Side-chain requirements of a minibinder against selenoprotein B

The site considered here, on a bacterial selenoprotein B of the glycine/betaine/sarcosine/D-proline reductase family, poses a mixed chemical problem. Its nonpolar side chains must be shielded from water, yet they lie among backbone groups that need hydrogen-bond partners and charged residues that are costly to bury. Every structure and binding outcome below is a computational prediction, not a measurement.

Target sequence: MARRWGRRFDALAFDTVPFVPLRAPLRECRIALVTTGGVHRRSQPGFDMDDPRGDASYRAIPPDTAPEALTITHDYYDHRDAERDMNILLPLGLFRELAGAGTIGALGTCYSFMGHIEPPHVATLLNVTAPQVAGKLKQERVDAVLLTPA

Starting binder sequence: MELDPEIRAVLSLASRLIFRALREELSDVVIFVPVYADPDDGTIPFLSPDGGRFVVRVRRSRRRRRR

Folding the sequences together gives this model.
Amino acid sequence: MARRWGRRFDALAFDTVPFVPLRAPLRECRIALVTTGGVHRRSQPGFDMDDPRGDASYRAIPPDTAPEALTITHDYYDHRDAERDMNILLPLGLFRELAGAGTIGALGTCYSFMGHIEPPHVATLLNVTAPQVAGKLKQERVDAVLLTPA
Amino acid sequence: MELDPEIRAVLSLASRLIFRALREELSDVVIFVPVYADPDDGTIPFLSPDGGRFVVRVRRSRRRRRR
Repeated sequence: MARRWGRRFDALAFDTVPFVPLRAPLRECRIALVTTGGVHRRSQPGFDMDDPRGDASYRAIPPDTAPEALTITHDYYDHRDAERDMNILLPLGLFRELAGAGTIGALGTCYSFMGHIEPPHVATLLNVTAPQVAGKLKQERVDAVLLTPA
Repeated sequence: MELDPEIRAVLSLASRLIFRALREELSDVVIFVPVYADPDDGTIPFLSPDGGRFVVRVRRSRRRRRR
């Protein structure tokens, strides 16, 4: 009901971060995508499906990666909707179009994680691999990140 | 009850941990976080800290969202 919606939005309220306004118009911003959907290039190793506690590693996905070069290391996808799922998890084609049209300044390197994580890999994700990705985004001077749903 | 599972799927533990790490390292970077995903609609709204709204739309050959 309405109060349950409020609680779900309250849980999403821990999405709130210290207010940081966009420093420039979108047309001047470098945008990066970060997904937890287990997306990777077919030429890259898949995420570890053998470890029941998940995988804390990440894959870098260049912004010019062809859509057909991407795949997902999960078994839950309905193959009839595979293209739709990819566009939700990593809308690379859309953001390349936005950059080409000048709607955003550029699409930067994107990053993909596996969405399943349990101890001990929680510590690796929190203290090692996610900070590594943050460092790479900082080095590339990314202005904004879309953390896509998984 | 209908939207609870969809909202939970949007903000997994992995997503929350990554968000925390990005926030700590990228103080001048805006992080857009999804607030709702409707798989049948294909629209995913994002909120920015400055109150801006950004919508990702998954396109189909059908005009589902006009209905």

The 67-residue binder lays its second helix across the target from I117 to A134, and pairs its first strand with the target's backbone from D143 to L147. Each design applies one or more swaps to the working design, the best found up to that point, which is initially the starting binder. Numbered positions always refer to the binder.

1. The first swap is V to E at position 30, where the first-strand valine touches target P21 and L22 and forms backbone hydrogen bonds with D143 and V145. Once it is introduced, the binder is predicted to be neither tighter nor weaker. The binder shifts and glutamate loses P21, but keeps L22 and the hydrogen bonds, suggesting that backbone matters more than side chain here. The swap is not retained.

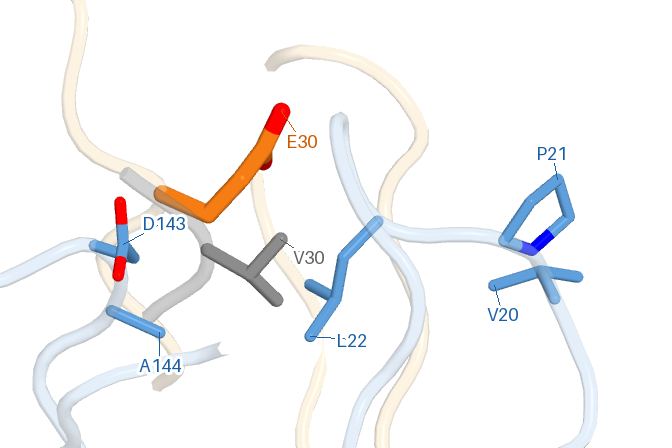
V to E at position 30 beside target P21, L22 and D143, with the old side chain gray, the new one orange and target residues blue. Only one of the repeated predictions is pictured each time, with dashes for its possible hydrogen bonds; the description keeps to bonds found in a majority of the models.

2. F to L at position 19 replaces a second-helix ring that only grazes target L147. The modelled interaction is undisturbed by the swap, and phenylalanine stays. Leucine brushes target V17 and L147, so one marginal nonpolar contact appears to substitute for another.

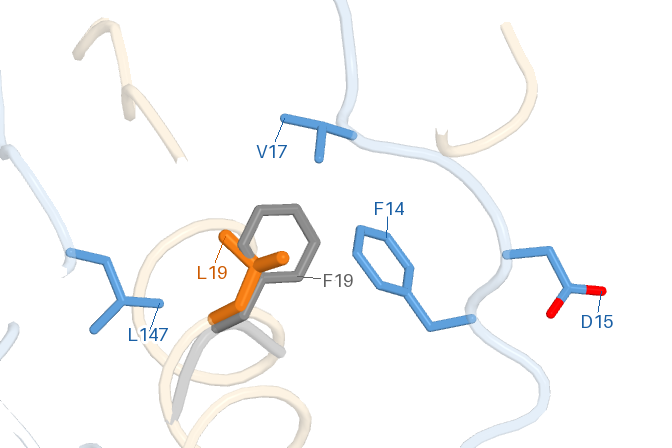
F to L at position 19, with target F14, V17 and L147.

3. P to A at position 39 alters a loop residue whose backbone hydrogen-bonds to target R84. If tested, this design should come out level with the working design, which is kept. Alanine makes no lasting contact, and the repositioned binder trades several others. The bond to R84 seems dispensable.

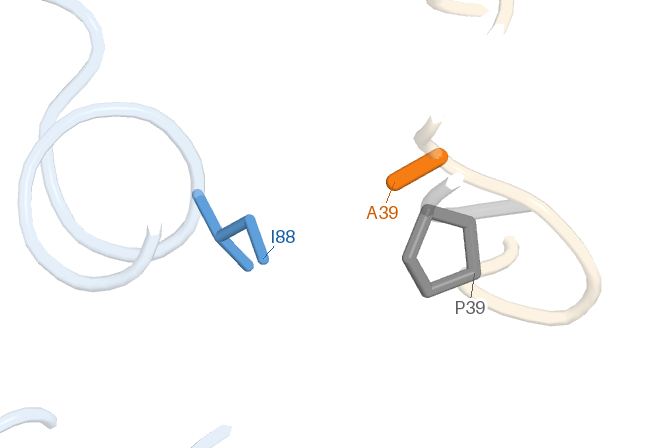
P to A at position 39 near target I88, with the old binder overlaid on the new pose.

4. R to E at position 16 reverses a second-helix charge that has no persistent target partner. The swap seems inconsequential for predicted binding and is set aside. Although the binder moves, glutamate finds no partner either, probably explaining why the sign of the charge matters little.

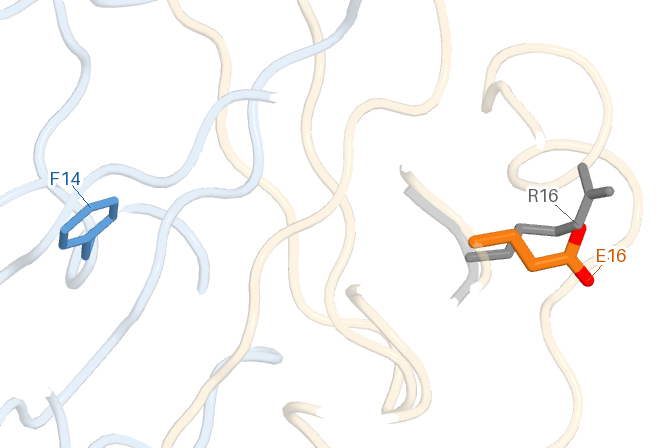
R to E at position 16, with target F14.

5. D to P at position 4 changes a loop residue near the N-terminus that does not engage the target. The computed effect on binding is neutral, so aspartate remains. Proline reaches target V17, but binder I7 and A14 lose contact with target L12 and I117 respectively, and these changes may cancel.

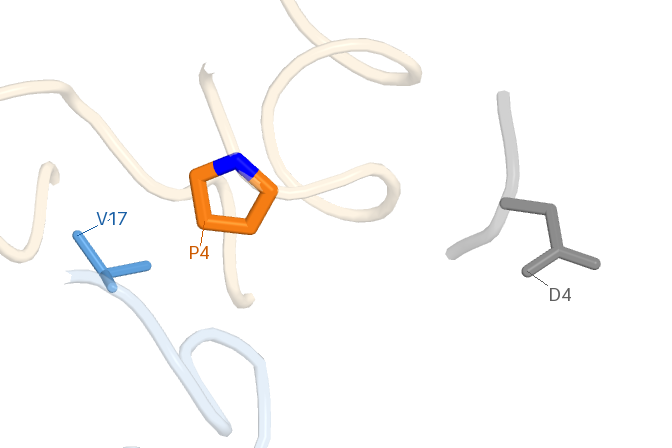
D to P at position 4 near target V17, with the old binder overlaid on the new pose.

6. A to F at position 9 enlarges a first-helix residue with no regular target contact. With the ring in place, predicted affinity is about the same, and the swap is dropped. The binder resettles, but phenylalanine also stays clear of the target, so its extra nonpolar surface presumably goes unused.

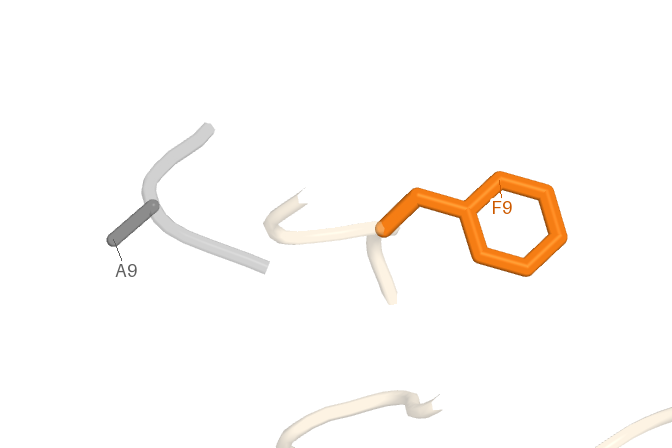
A to F at position 9, with no target residue near enough to be drawn.

7. A to V at position 21 enlarges a second-helix residue resting against target A130 and P131. Due to this swap, the modelled interaction is reinforced, and this becomes the working design. Valine keeps both neighbours and adds target L126, which binder L17 also reaches as the binder adjusts. The added methyl groups probably fill nonpolar space that alanine leaves open, outweighing contacts lost elsewhere.

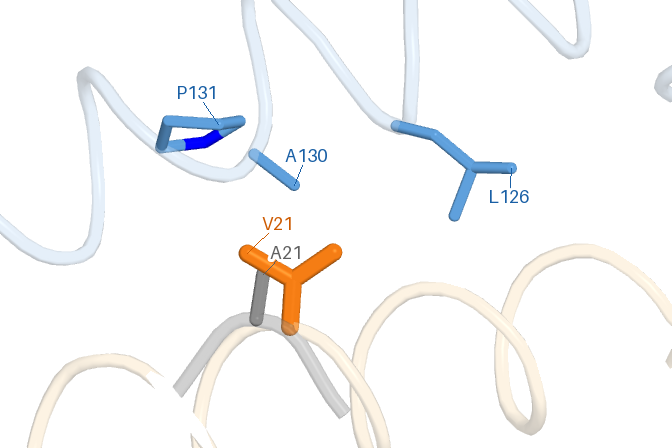
A to V at position 21, with target L126, A130 and P131.

8. F to V at position 19 shrinks the side chain lying just within reach of target L147. This design is expected to finish level with the working design, and is not adopted. Valine also skims L147, while a shift brings binder V33 against that residue. The ring appears to contribute little in this setting.

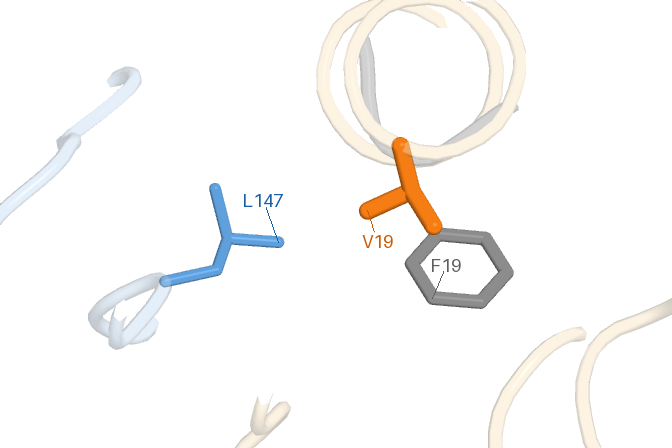
F to V at position 19, with target L147.

9. I to V at position 18 shortens a second-helix side chain seated on target F113 and L125. The swap appears to make no real difference to computed binding, so isoleucine stays. Valine retains both partners, and the binder picks up nearby contacts with target T36 and P149. Either branched nonpolar residue seems adequate.

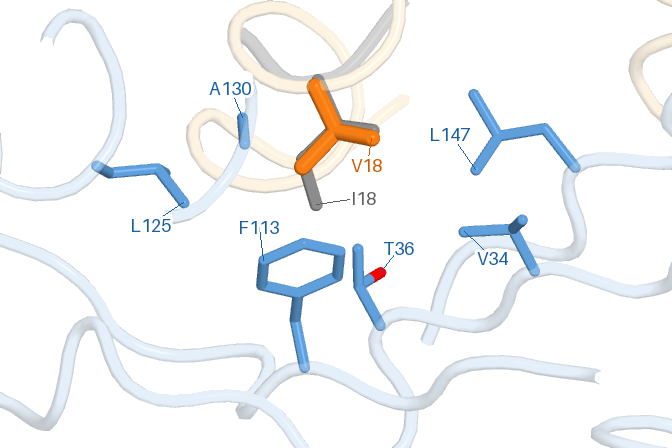
I to V at position 18, with target T36, F113 and L125.

10. This design combines A to P at position 14, P to R at position 34 and R to Y at position 57. The second-helix alanine touches target G115 and I117, the first-strand proline lies against L147, T148 and P149, and the third-strand arginine only grazes A11, L12 and L94. The combination is predicted to be favorable, and all three swaps are carried forward. Binder P14 adds target H116, while binder Y57 has no stable partner. Binder R34 hydrogen-bonds to the backbone of target I88 and P149, and its own backbone pairs with L147. The binder also shifts, seating its F19 against target L147. Arginine supplies the backbone NH that proline lacks, which plausibly improves strand pairing, but no single swap can be credited.

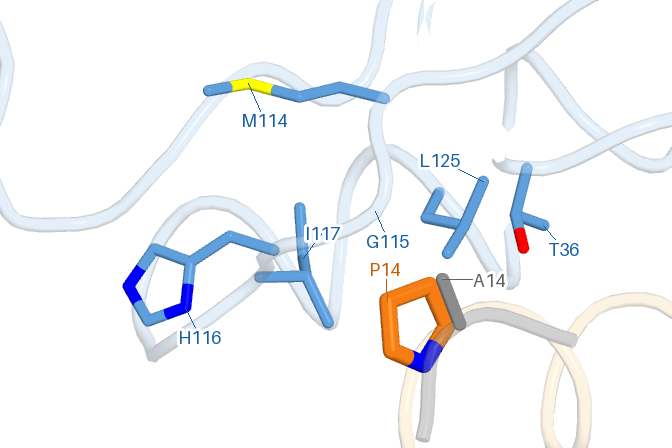
A to P at position 14, with target G115, H116 and I117.

11. F to Y at position 19 adds a hydroxyl to the ring now resting on target L147. Once it is added, the binder is predicted to be weaker, and the swap is discarded. The binder moves, leaving tyrosine only a glancing contact with L147. A longer, more polar side chain may fit poorly against this leucine.

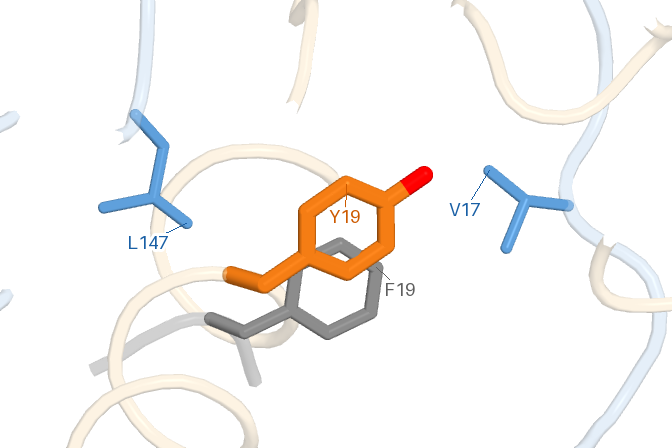
F to Y at position 19, with target V17 and L147.

12. F to L at position 19 is tried again, this time with the phenylalanine in full contact with target L147. The swap strengthens the computed interaction and enters the working design. Leucine keeps L147, although binder R34 loses its hydrogen bond to target P149, so the contacts alone do not explain the gain. Since the same swap is neutral in design 2, a compact aliphatic residue may help only once this position sits close to the target.

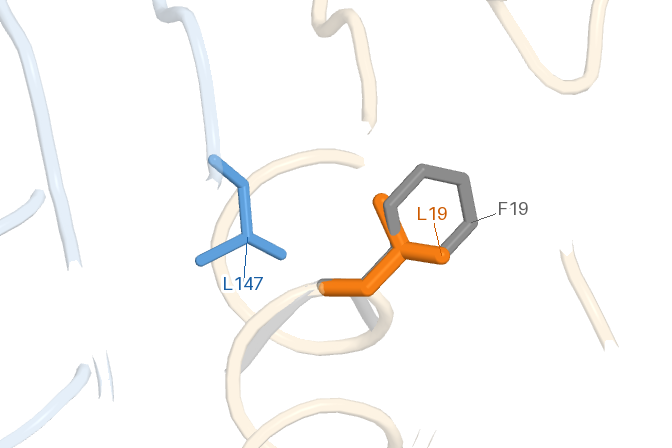
F to L at position 19, with target L147.

13. V to R at position 29 puts a charge in the loop before the first strand, where valine nestles against target V142, D143 and A144. If tested, this design should fall far behind the working design, so valine is kept. Arginine retains D143 and hydrogen-bonds to the backbone of V142, but loses A144 and approaches target R23. Like-charge repulsion and lost nonpolar contact are likely causes.

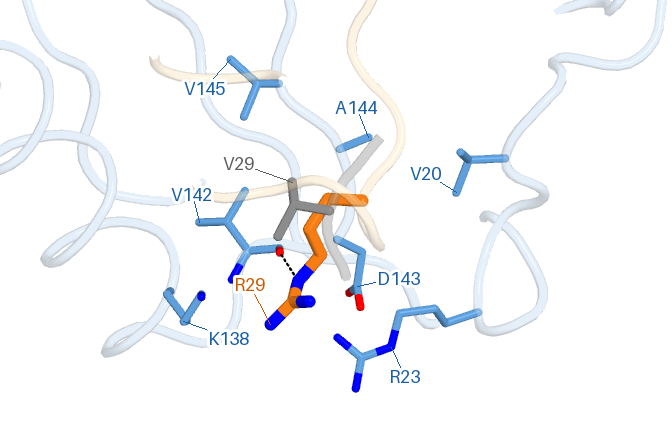
V to R at position 29, with target R23, V142, D143 and A144.

14. S to F at position 15 enlarges a small second-helix residue adjoining target P149. The swap appears strongly unfavorable to predicted binding and is rejected. The ring touches target T36, L147, T148 and P149, but the binder is displaced: its V10 and V33 leave P149, and its I31 leaves V145. The bulk probably wedges the surfaces apart.

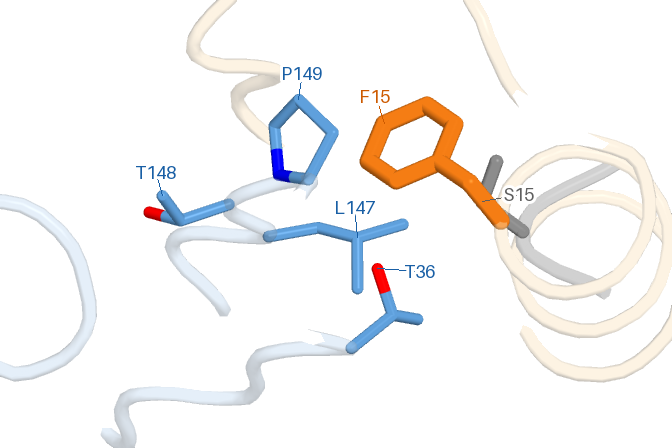
S to F at position 15, with target T36, L147, T148 and P149.

15. S to A at position 15 removes the hydroxyl from the same serine beside target P149. No appreciable effect on binding is predicted, and serine remains. Alanine preserves the P149 contact. Together with design 14, this suggests that small size matters more here than hydrogen bonding.

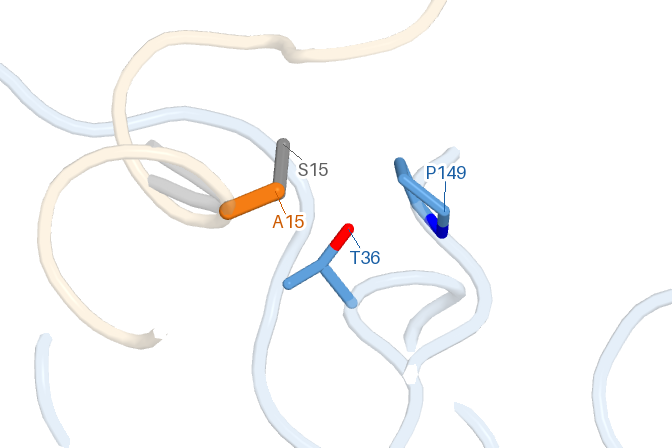
S to A at position 15, with target T36 and P149.

16. D to V at position 28 replaces a loop aspartate that lightly contacts target R23 and D143. With valine introduced, the binder is predicted to be much weaker, and the swap is abandoned. The complex cannot be modelled reliably, so no new contacts can be assigned. Aspartate might complement R23 or support the loop's shape, but both explanations are speculative.

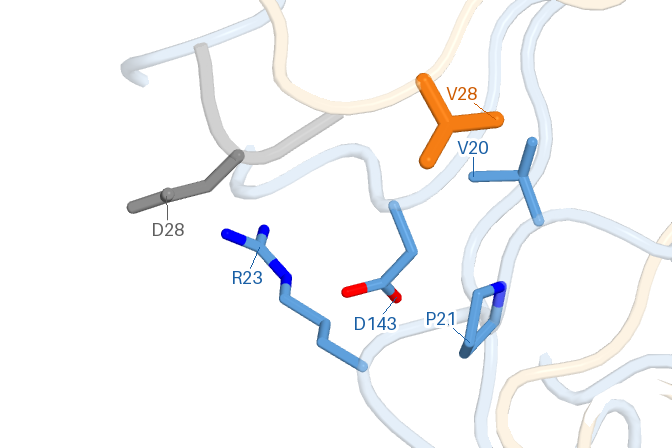
D to V at position 28 near target R23 and D143, with the variant overlaid on the earlier design's pose.

17. This design combines V to A at position 29, V to E at position 30 and G to E at position 52. The first valine contacts target V142, D143 and A144, the second touches L22 and pairs with the target's backbone, and the third-strand glycine skims P18 and F19. Together the swaps severely undermine the modelled interaction, and none is kept. Binder A29 retains only target D143, binder E30 preserves its contacts, and binder E52 meets target V20. Designs 1 and 13 make position 29 the leading suspect, although its contribution is not isolated.

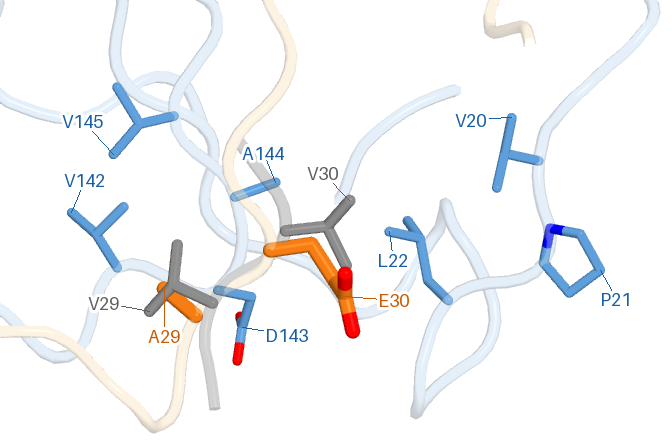
V to A at position 29 and V to E at position 30, with target L22, V142, D143 and A144.

18. V to S at position 33, S to K at position 48 and R to Y at position 53 alter all three strands. The valine rests on target P149, the serine has no consistent partner, and the arginine brushes T16, V17 and P18. This design is expected to come out far behind the working design, which stands. Binder S33 loses P149 and only grazes target L147, binder K48 grazes target A13, and binder Y53 finds no partner. Losing nonpolar cover on P149 may contribute, but the other swaps could share responsibility.

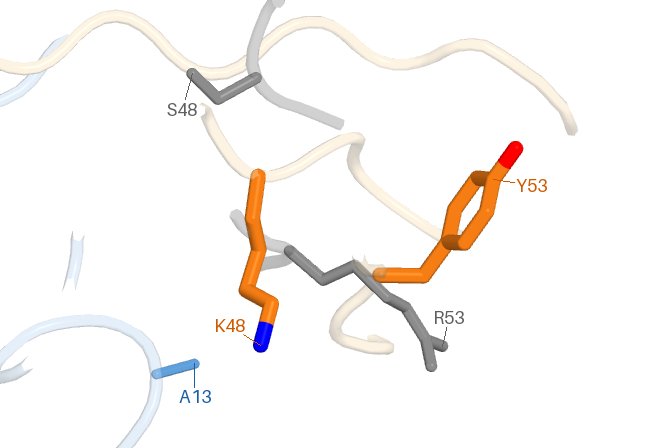
S to K at position 48 and R to Y at position 53 near target A13, with the old binder overlaid on the new pose.

19. This design joins F to L at position 32, V to Q at position 33 and R to V at position 59. The first-strand ring covers target A144 and L146, the valine touches P149, and the loop arginine forms a salt bridge with D10. The set appears highly unfavorable to predicted binding and is not adopted. Binder L32 keeps its backbone bonds and L146 but loses A144, binder Q33 scarcely reaches P149, and the salt bridge disappears. Binder F54 also leaves target L26 and L146. Any of these losses could matter, and intact strand pairing seems unable to compensate.

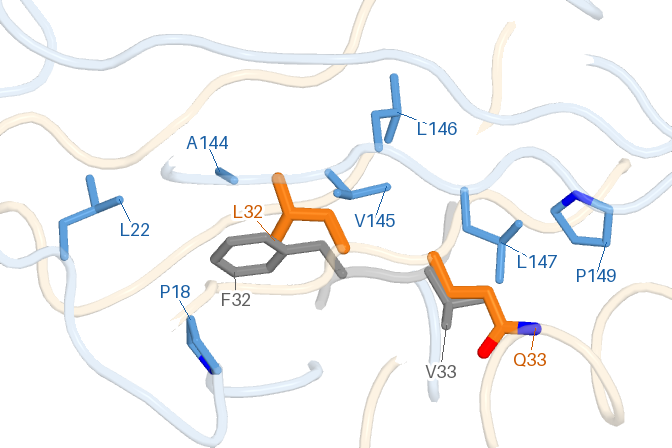
F to L at position 32 and V to Q at position 33, with target A144, L146, L147 and P149.

The best design overall is design 12, which carries P14, L19, V21, R34 and Y57. Its interface is confidently modelled, and it is predicted to bind far better than the starting binder.

Final binder sequence: MELDPEIRAVLSLPSRLILRVLREELSDVVIFVRVYADPDDGTIPFLSPDGGRFVVYVRRSRRRRRR

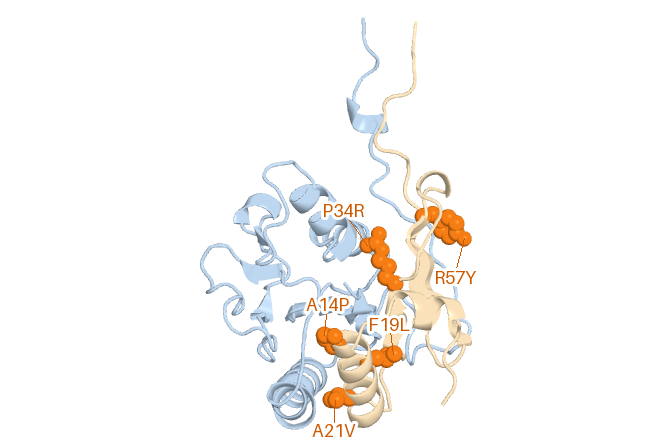
The final complex, with the target pale blue, the binder pale orange and side chains that differ from the start as orange spheres.

For this target, the predictions favor a closely fitted nonpolar helix beside a well-paired strand. On the helix, they favor valine over alanine at position 21, against target L126, A130 and P131, and leucine at position 19, against L147. Position 18 accepts isoleucine or valine against target F113 and L125, while position 15 should stay small beside P149.

Along the strand, positions 30, 32 and 34 supply backbone hydrogen bonds to target D143, V145 and L147, and the preceding valine at position 29 covers V142 and A144. Binder P14 and R34 are supported only as part of a combined change. Likewise, the case for keeping binder F32, V33 and the R59 salt bridge rests on grouped swaps. The predictions disfavor a bulky ring at position 15, tyrosine at position 19, positive charge at position 29 near target R23 and, with less structural certainty, valine in place of aspartate at position 28. Changing charge or bulk at positions that do not reach the target, such as 9 and 16, offers no predicted benefit.